The target is a bacterial tail assembly chaperone E/41/14-like protein.

Target sequence: MSSASTQPLPIVTSIDLLFPLDNGITKLVMRRPKVRDLRAADKIKGGPAEVEVSMFSNLCEVSPDDIDSMDMADYGELQKTYASFLSPRKKTSKSAASS

Starting binder sequence: SEEFELVLEARVLLHEFEKYAERDPEKAEKAAEKFLERKDELEEMVEEAEESGEDEELYLFLQYNLDFVEDYIRWIAEKSPRARRIYERVLRER

Predicted complex (target, then binder):
């Protein structure tokens, strides 16, 4: 049950897949990353692409093979979701208004 | 969307660059040239999204991916001297 408080509670985000995975999954739910997730990503052997797949696998609680099998359009939605979790906007509307 | 397609193309070109750097330098060079063109376009989109301030999620998506492709090309160049030489030549010729 989501809280009735004034705090928005999207600590997870649901992504409806345009192209279901082979195992029948039609929706992924990505949780917000924690420090332990970033530290785990730092230990991945390989380049940034392998780190990204591993991070998405962990945050969505599916296998890396499931992530690898996604259509690129659906993968783009994971990228958007992940990016939205990481950065408070440093150059906010407050900054834009002052320039 | 146009932004998503640009990001996807840039990432595909980096993968091709990495794949061909040891196998087909001519293909690797062309992939690097196209990648830099896409990266220039991505940089412009990031600047436009930042200045407009109208779509925070779009800005974050574009900035995340610009940082990602810059890290990725650097990583390729660090692990492959041949890729590094090709990339440096392409940069020099721009």
């Amino acid at each position: 049950m989501s809280s009735a408080s004034t705090q928005p509670l999207p600590i997870v985000t649901s992504i409806d897949l345009l192209f279901p995975l082979d195992n029948g999954i039609t929706k992924l739910v990505m949780r917000r990353p924690k420090v332990r997730d970033l530290r785990a990503a730092d230990k991945i052997k390989g380049g940034p692409a392998e780190v990204e797949v591993s991070m998405f696998s962990n945050l969505c609680e599916v296998s890396p093979d499931d992530i690898d099998s996604m259509d690129m359009a659906d993968y783009g939605e994971l990228q958007k979701t992940y990016a939205s979790f990481l950065s408070p906007r440093k150059k906010t509307s407050k900054s834009a208004a002052s320039s | 969307s146009e932004e998503f397609e640009l990001v996807l193309e840039a990432r595909v070109l980096l993968h091709e660059f990495e794949k061909y750097a040891e196998r087909d330098p001519e293909k690797a060079e062309k992939a690097a040239e196209k990648f830099l063109e896409r990266k220039d376009e991505l940089e412009e989109m990031v600047e436009e999204a930042e200045e407009s301030g109208e779509d925070e999620e779009l800005y974050l998506f574009l900035q995340y991916n610009l940082d990602f492709v810059e890290d990725y090309i650097r990583w390729i160049a660090e692990k492959s001297p041949r890729a590094r030489r090709i990339y440096e030549r392409v940069l020099r010729e721009r």

Every structure and every effect on binding described here is a computer prediction, not a measurement.

## Mutant 1

What happens when the binder has aspartate in place of Glu50, serine in place of Phe61 and phenylalanine in place of Tyr64? Glu50 has no lasting target contact. Phe61 rests on the target's Gln79 and Lys80, while Tyr64 hydrogen-bonds to its Glu52 and lies against its Tyr82, Ala83 and Leu86.

Result: Predicted binding is far weaker, with no reliable placement on the target. Losing a ring at 61 and a hydroxyl at 64 could each contribute. The starting design stays.

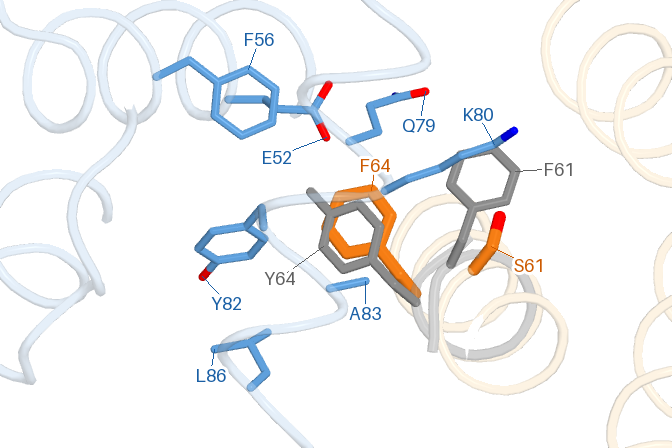
Edits at 61 and 64 near the target's Glu52, Gln79 and Tyr82, with old side chains gray, new ones orange and target residues blue. Here and below, any dashes link polar atoms that lie close in one sampled model; the description keeps to bonds found in a majority of the models.

## Mutant 2

How does the binder fare with histidine in place of Phe61, valine in place of Asp71 and glutamine in place of Trp75? Phe61 meets the target's Gln79 and Lys80, Asp71 grazes its Pro48, and Trp75 covers its Gly46, Gly47 and Pro48.

Result: The set is computed to be very unfavorable, leaving the binder's position uncertain. Glycines leave backbone exposed, which a broad ring probably covers better than glutamine.

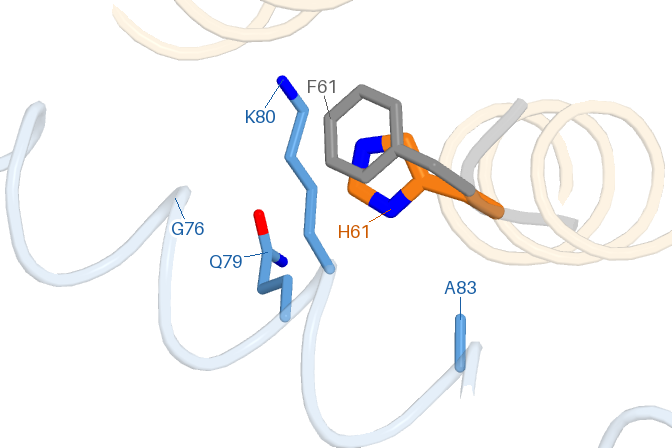
Histidine in place of Phe61, near the target's Gln79 and Lys80.

## Mutant 3

What about lysine in place of Arg11, leucine in place of Ala49 and methionine in place of Tyr64? Arg11 forms a salt bridge with the target's Glu52, Tyr64 hydrogen-bonds to it, and the binder's Ala49 has no regular contact.

Result: These edits are predicted to be very harmful, and no dependable complex emerges. Lysine keeps the charge but has less reach, and methionine lacks a hydroxyl, so the hold on that glutamate may suffer.

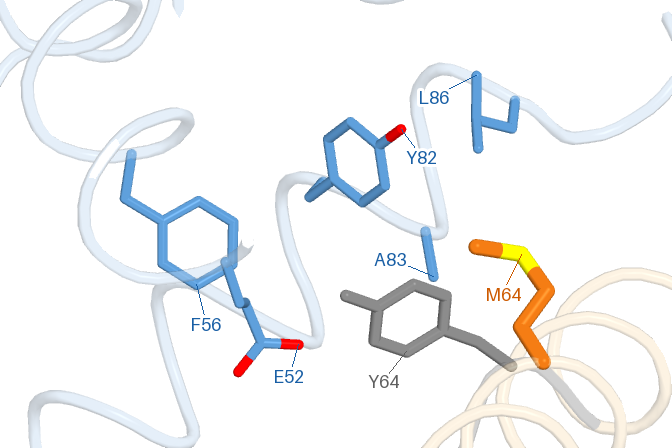
Methionine in place of Tyr64, near the target's Glu52 and Tyr82.

## Mutant 4

What follows from phenylalanine in place of Leu8, tryptophan in place of Phe61 and glutamate in place of Asp71? On the target, Leu8 touches Met72, Phe61 touches Gln79 and Lys80, and Asp71 skims Pro48.

Result: Predicted binding is stronger, and this becomes the best design so far. Phe8 keeps the old contact, and the longer Glu71 settles against the target's Pro48. Trp61 retains both neighbors and adds a hydrogen bond to the target's Gln79, as does the binder's Asn65. These gains plausibly outweigh the binder's Glu57 now sitting near the like-charged target Glu77, though no edit can be credited separately.

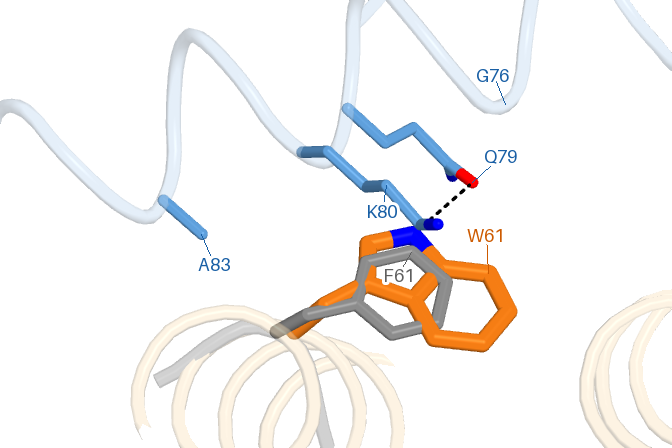
Tryptophan in place of Phe61, beside the target's Gln79 and Lys80.

## Mutant 5

What if this design has leucine in place of Phe8, methionine in place of Arg11 and phenylalanine in place of Tyr64? Phe8 contacts the target's Met72, and the other two bond with its Glu52.

Result: Much weaker binding is predicted, without a trustworthy arrangement. Neither methionine nor phenylalanine can supply those bonds, which may strand the glutamate's charge among nonpolar groups.

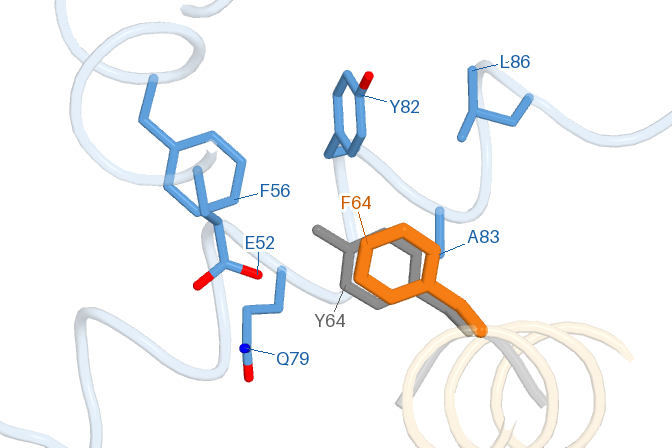
Phenylalanine in place of Tyr64, overlaid on the earlier pose near the target's Glu52 and Tyr82.

## Mutant 6

How do leucine in place of Phe4, leucine in place of Phe8 and serine in place of Phe68 work together? Phe4 brushes the target's Ala73, Phe8 meets its Met72, and Phe68 spans its Pro48, Ala49 and Glu52.

Result: The combination is computed to be highly unfavorable, and the binder finds no settled position. Removing these rings probably costs too much buried surface, especially with serine.

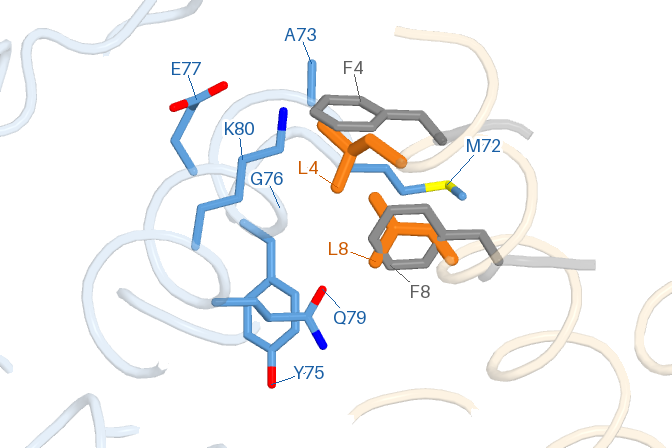
Leucines in place of Phe4 and Phe8, near the target's Met72, Ala73 and Gly76.

## Mutant 7

What comes of methionine in place of Phe4, glycine in place of Glu9 and leucine in place of Phe17? Only Phe4 reaches the target, lightly, at Ala73.

Result: The edits are predicted to be helpful, and all are carried forward in the best design so far. Met4 lies against the target's Ala73 and Gly76, where a flexible chain may fit better than a rigid ring. Gly9 and Leu17 make no lasting contact, but indirect effects remain possible.

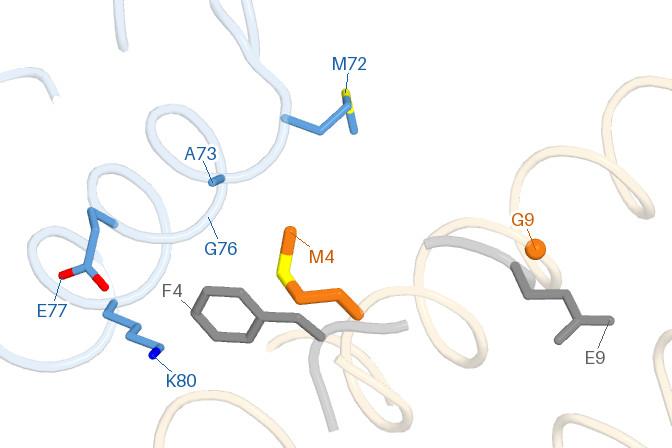
Methionine in place of Phe4 and glycine in place of Glu9, with the target's Ala73 and Gly76.

## Mutant 8

What happens with leucine in place of Phe8, glutamine in place of Arg11 and valine in place of Phe68? Phe8 now reaches the target's Met72, Tyr75 and Gln79. Arg11 pairs with its Glu52, and Phe68 covers its Pro48, Ala49 and Glu52.

Result: Predicted binding falls sharply, and the complex cannot be modelled reliably. Neutral glutamine cannot form a salt bridge, and the smaller hydrophobic residues probably leave gaps.

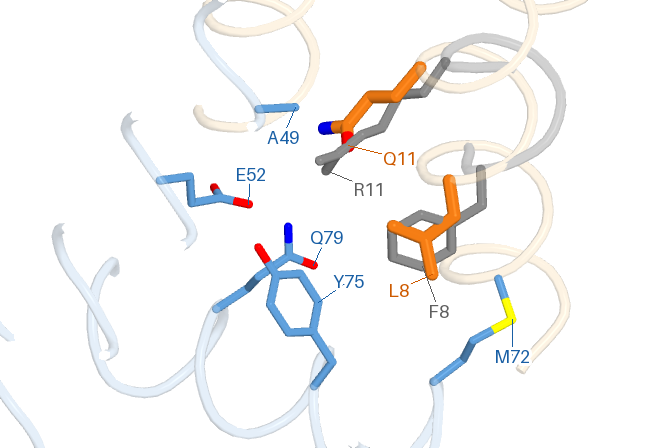
Edits at 8 and 11, near the target's Glu52, Met72 and Tyr75.

## Mutant 9

And valine in place of Leu60, glutamate in place of Tyr64 and aspartate in place of Asn65? On the target, Leu60 touches Ser87, while Tyr64 and Asn65 hydrogen-bond to Glu52 and Gln79 respectively.

Result: The prediction is of far weaker binding, with no clear docking position. Glutamate at 64 gives up the ring and would likely repel the target's Glu52.

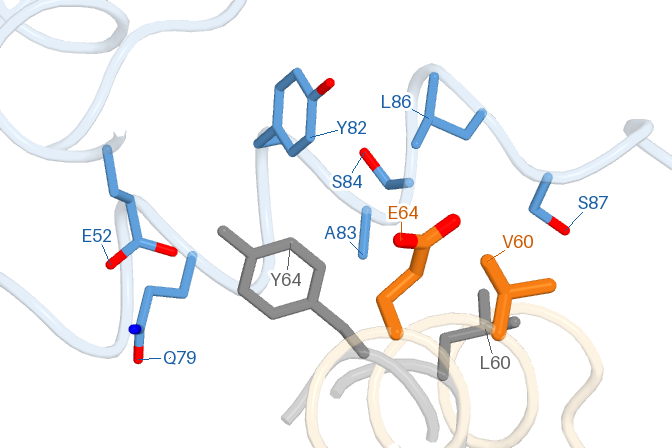
Edits at 60 and 64, near the target's Glu52, Ala83 and Ser87.

## Mutant 10

What is the effect of arginine in place of Met4, phenylalanine in place of Tyr64 and proline in place of Phe68? Met4 rests on the target's Ala73 and Gly76, Tyr64 bonds to its Glu52, and Phe68 covers its Pro48 and Ala49.

Result: This is computed to be strongly unfavorable, and placement is unreliable. The hydroxyl is lost again, and proline may kink the binder's third helix.

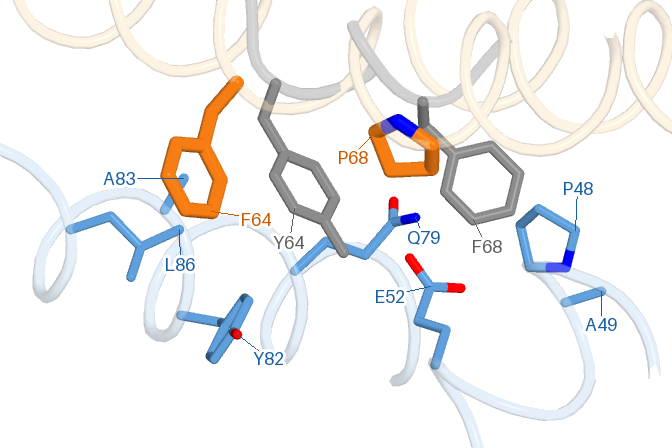
Edits at 64 and 68, overlaid on the earlier pose near the target's Pro48 and Glu52.

## Mutant 11

What about tyrosine in place of Arg11, methionine in place of Leu60 and tyrosine in place of Phe68? Arg11 and Phe68 both meet the target's Glu52, and Leu60 meets its Ser87.

Result: The changes are predicted to be very harmful, yielding no convincing complex. Losing the salt bridge is a plausible cause, though the added hydroxyl at 68 could also fit poorly.

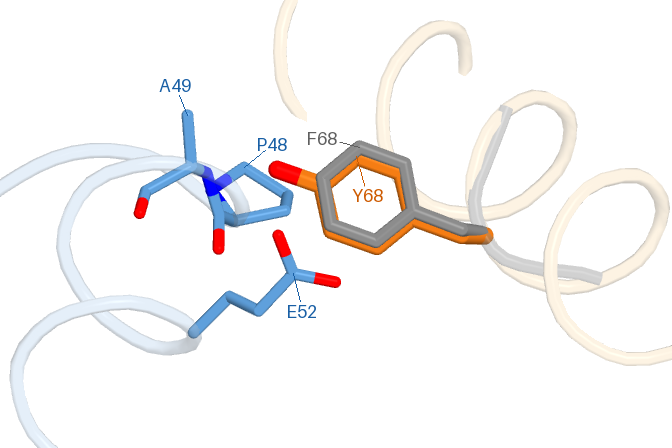
Tyrosine in place of Phe68, overlaid on the earlier pose near the target's Pro48, Ala49 and Glu52.

## Mutant 12

How does the binder respond to leucine in place of Ala32, aspartate in place of Glu71 and valine in place of Ala77? Only Glu71 has a steady target contact, with Pro48.

Result: The edits are predicted to be harmless but bring no clear gain, so they are not kept. Leu32 and Val77 stay clear of the target, and Asp71 only grazes its Pro48, suggesting that this contact matters little.

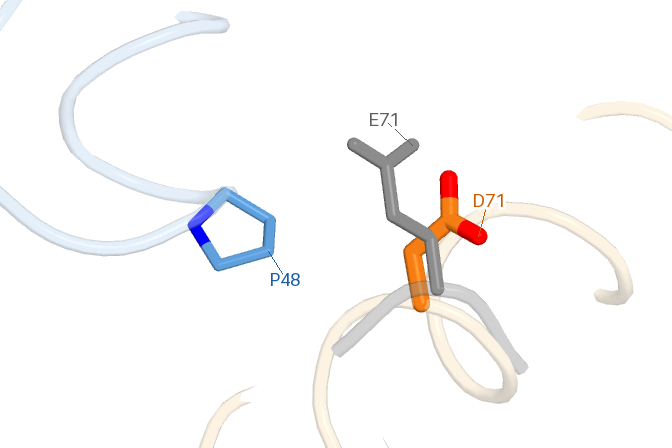
Aspartate in place of Glu71, beside the target's Pro48.

## Mutant 13

What follows from isoleucine in place of Met4, arginine in place of Glu18 and phenylalanine in place of Trp61? Met4 touches the target's Ala73 and Gly76, Glu18 has no regular partner, and Trp61 hydrogen-bonds to the target's Gln79.

Result: Predicted binding is much weaker. Ile4 keeps only the glycine contact, and Phe61 remains against the target's Gln79 and Lys80 without the hydrogen bond. A new salt bridge from Arg18 to the target's Glu50 apparently cannot compensate.

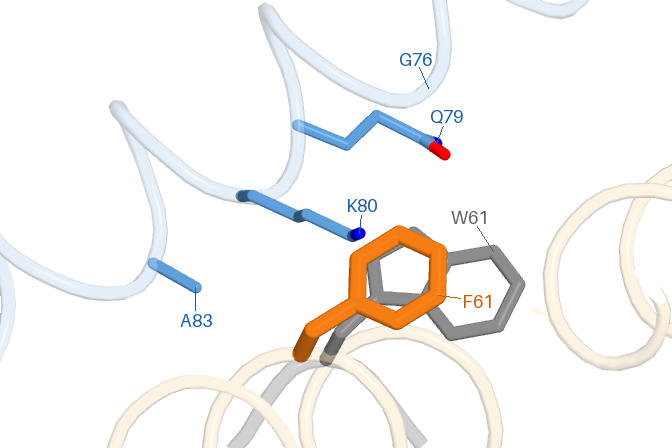
Phenylalanine in place of Trp61, beside the target's Gln79 and Lys80.

## Mutant 14

What if we put glutamine in place of Glu57, leucine in place of Phe68 and aspartate in place of Glu71? Glu57 lies against the target's Lys80, near its Glu77. Phe68 spans its Pro48, Ala49 and Glu52, and Glu71 touches that proline.

Result: The mutant is computed to be unfavorable. Asp71 keeps its contact, but Gln57 and Leu68 merely brush the target's Lys80 and Glu52 respectively, and Leu60 leaves the target's Ser87. Lost packing seems to outweigh any relief from charge repulsion.

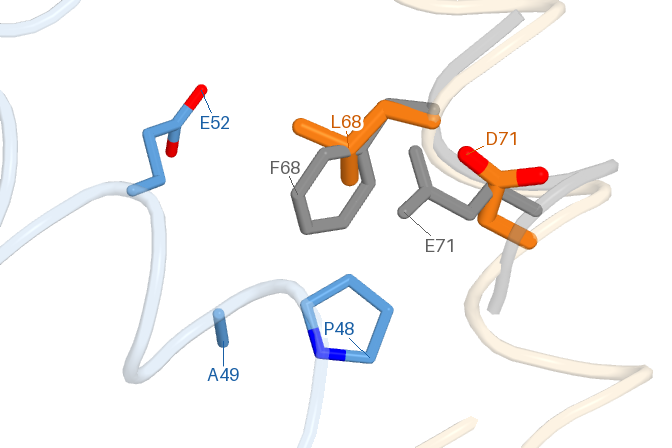
Edits at 68 and 71, near the target's Pro48, Ala49 and Glu52.

## Mutant 15

What comes of lysine in place of Glu37, phenylalanine in place of Trp61 and serine in place of Tyr72? Glu37 has no steady target contact, Trp61 bonds to the target's Gln79, and Tyr72 leans on its Pro48.

Result: A large loss of binding is predicted. Lys37 gains no partner, Phe61 keeps its packing but lacks the hydrogen bond, and Ser72 scarcely reaches the proline. Both ring replacements probably contribute.

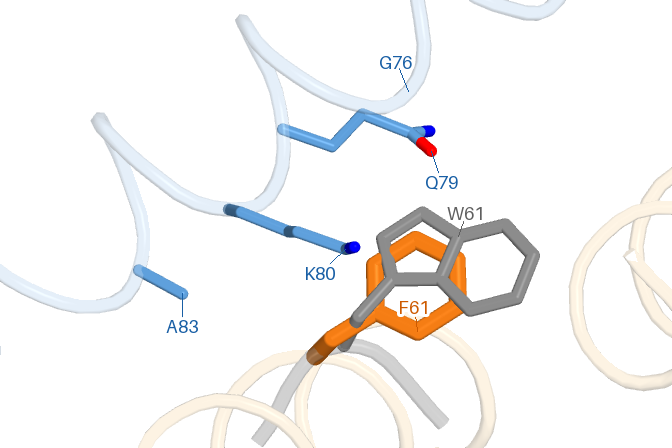
Phenylalanine in place of Trp61, with the target's Gln79, Lys80 and Ala83.

## Mutant 16

How does the design fare with alanine in place of Leu60, phenylalanine in place of Trp61 and glutamate in place of Tyr72? The old residues contact the target's Ser87, Gln79 and Pro48 respectively.

Result: The set is predicted to be very harmful. Ala60 touches the target's Ala83 instead, and Glu72 still meets its Pro48. Met4 gains the target's Glu77 and Lys80, while Tyr64 loses its Gln79. The missing hydrogen bond at 61 is again a suspect, though never tested alone.

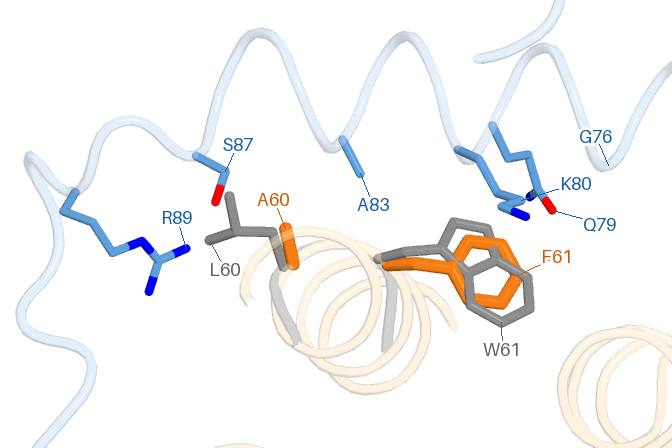
Edits at 60 and 61 near the target's Gln79, Ala83 and Ser87, with the old binder overlaid on the new pose.

## What the predictions favor

The overall best is mutant 7, which includes the edits of mutant 4. Its interface is modelled with confidence, and its predicted binding is far stronger than the starting design's.

Final sequence: SEEMELVFGARVLLHELEKYAERDPEKAEKAAEKFLERKDELEEMVEEAEESGEDEELYLWLQYNLDFVEEYIRWIAEKSPRARRIYERVLRER

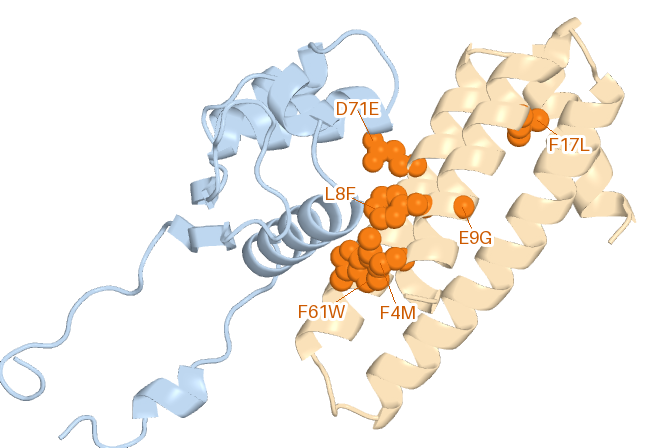
The final complex, with the target pale blue, the binder pale orange and the changed side chains as orange spheres.

Because edits came in groups, individual preferences are inferences. The predictions favor meeting the target's Glu52 with a positive charge from Arg11 and a hydroxyl from Tyr64. Around the target's Gln79, they favor large or polar side chains that can hydrogen-bond: Trp61 and Asn65. Flexible Met4 suits the target's Ala73 and Gly76, Phe8 suits its Met72 and Tyr75, and Leu60 reaches its Ser87. The rings of Phe68, Tyr72 and Trp75 cover the target around Pro48, while position 71 appears to accept either acidic residue.

The predictions argue against shrinking these rings, removing the partners of the target's Glu52 or Gln79, and placing an acid at 64 or a proline in the binder's third helix.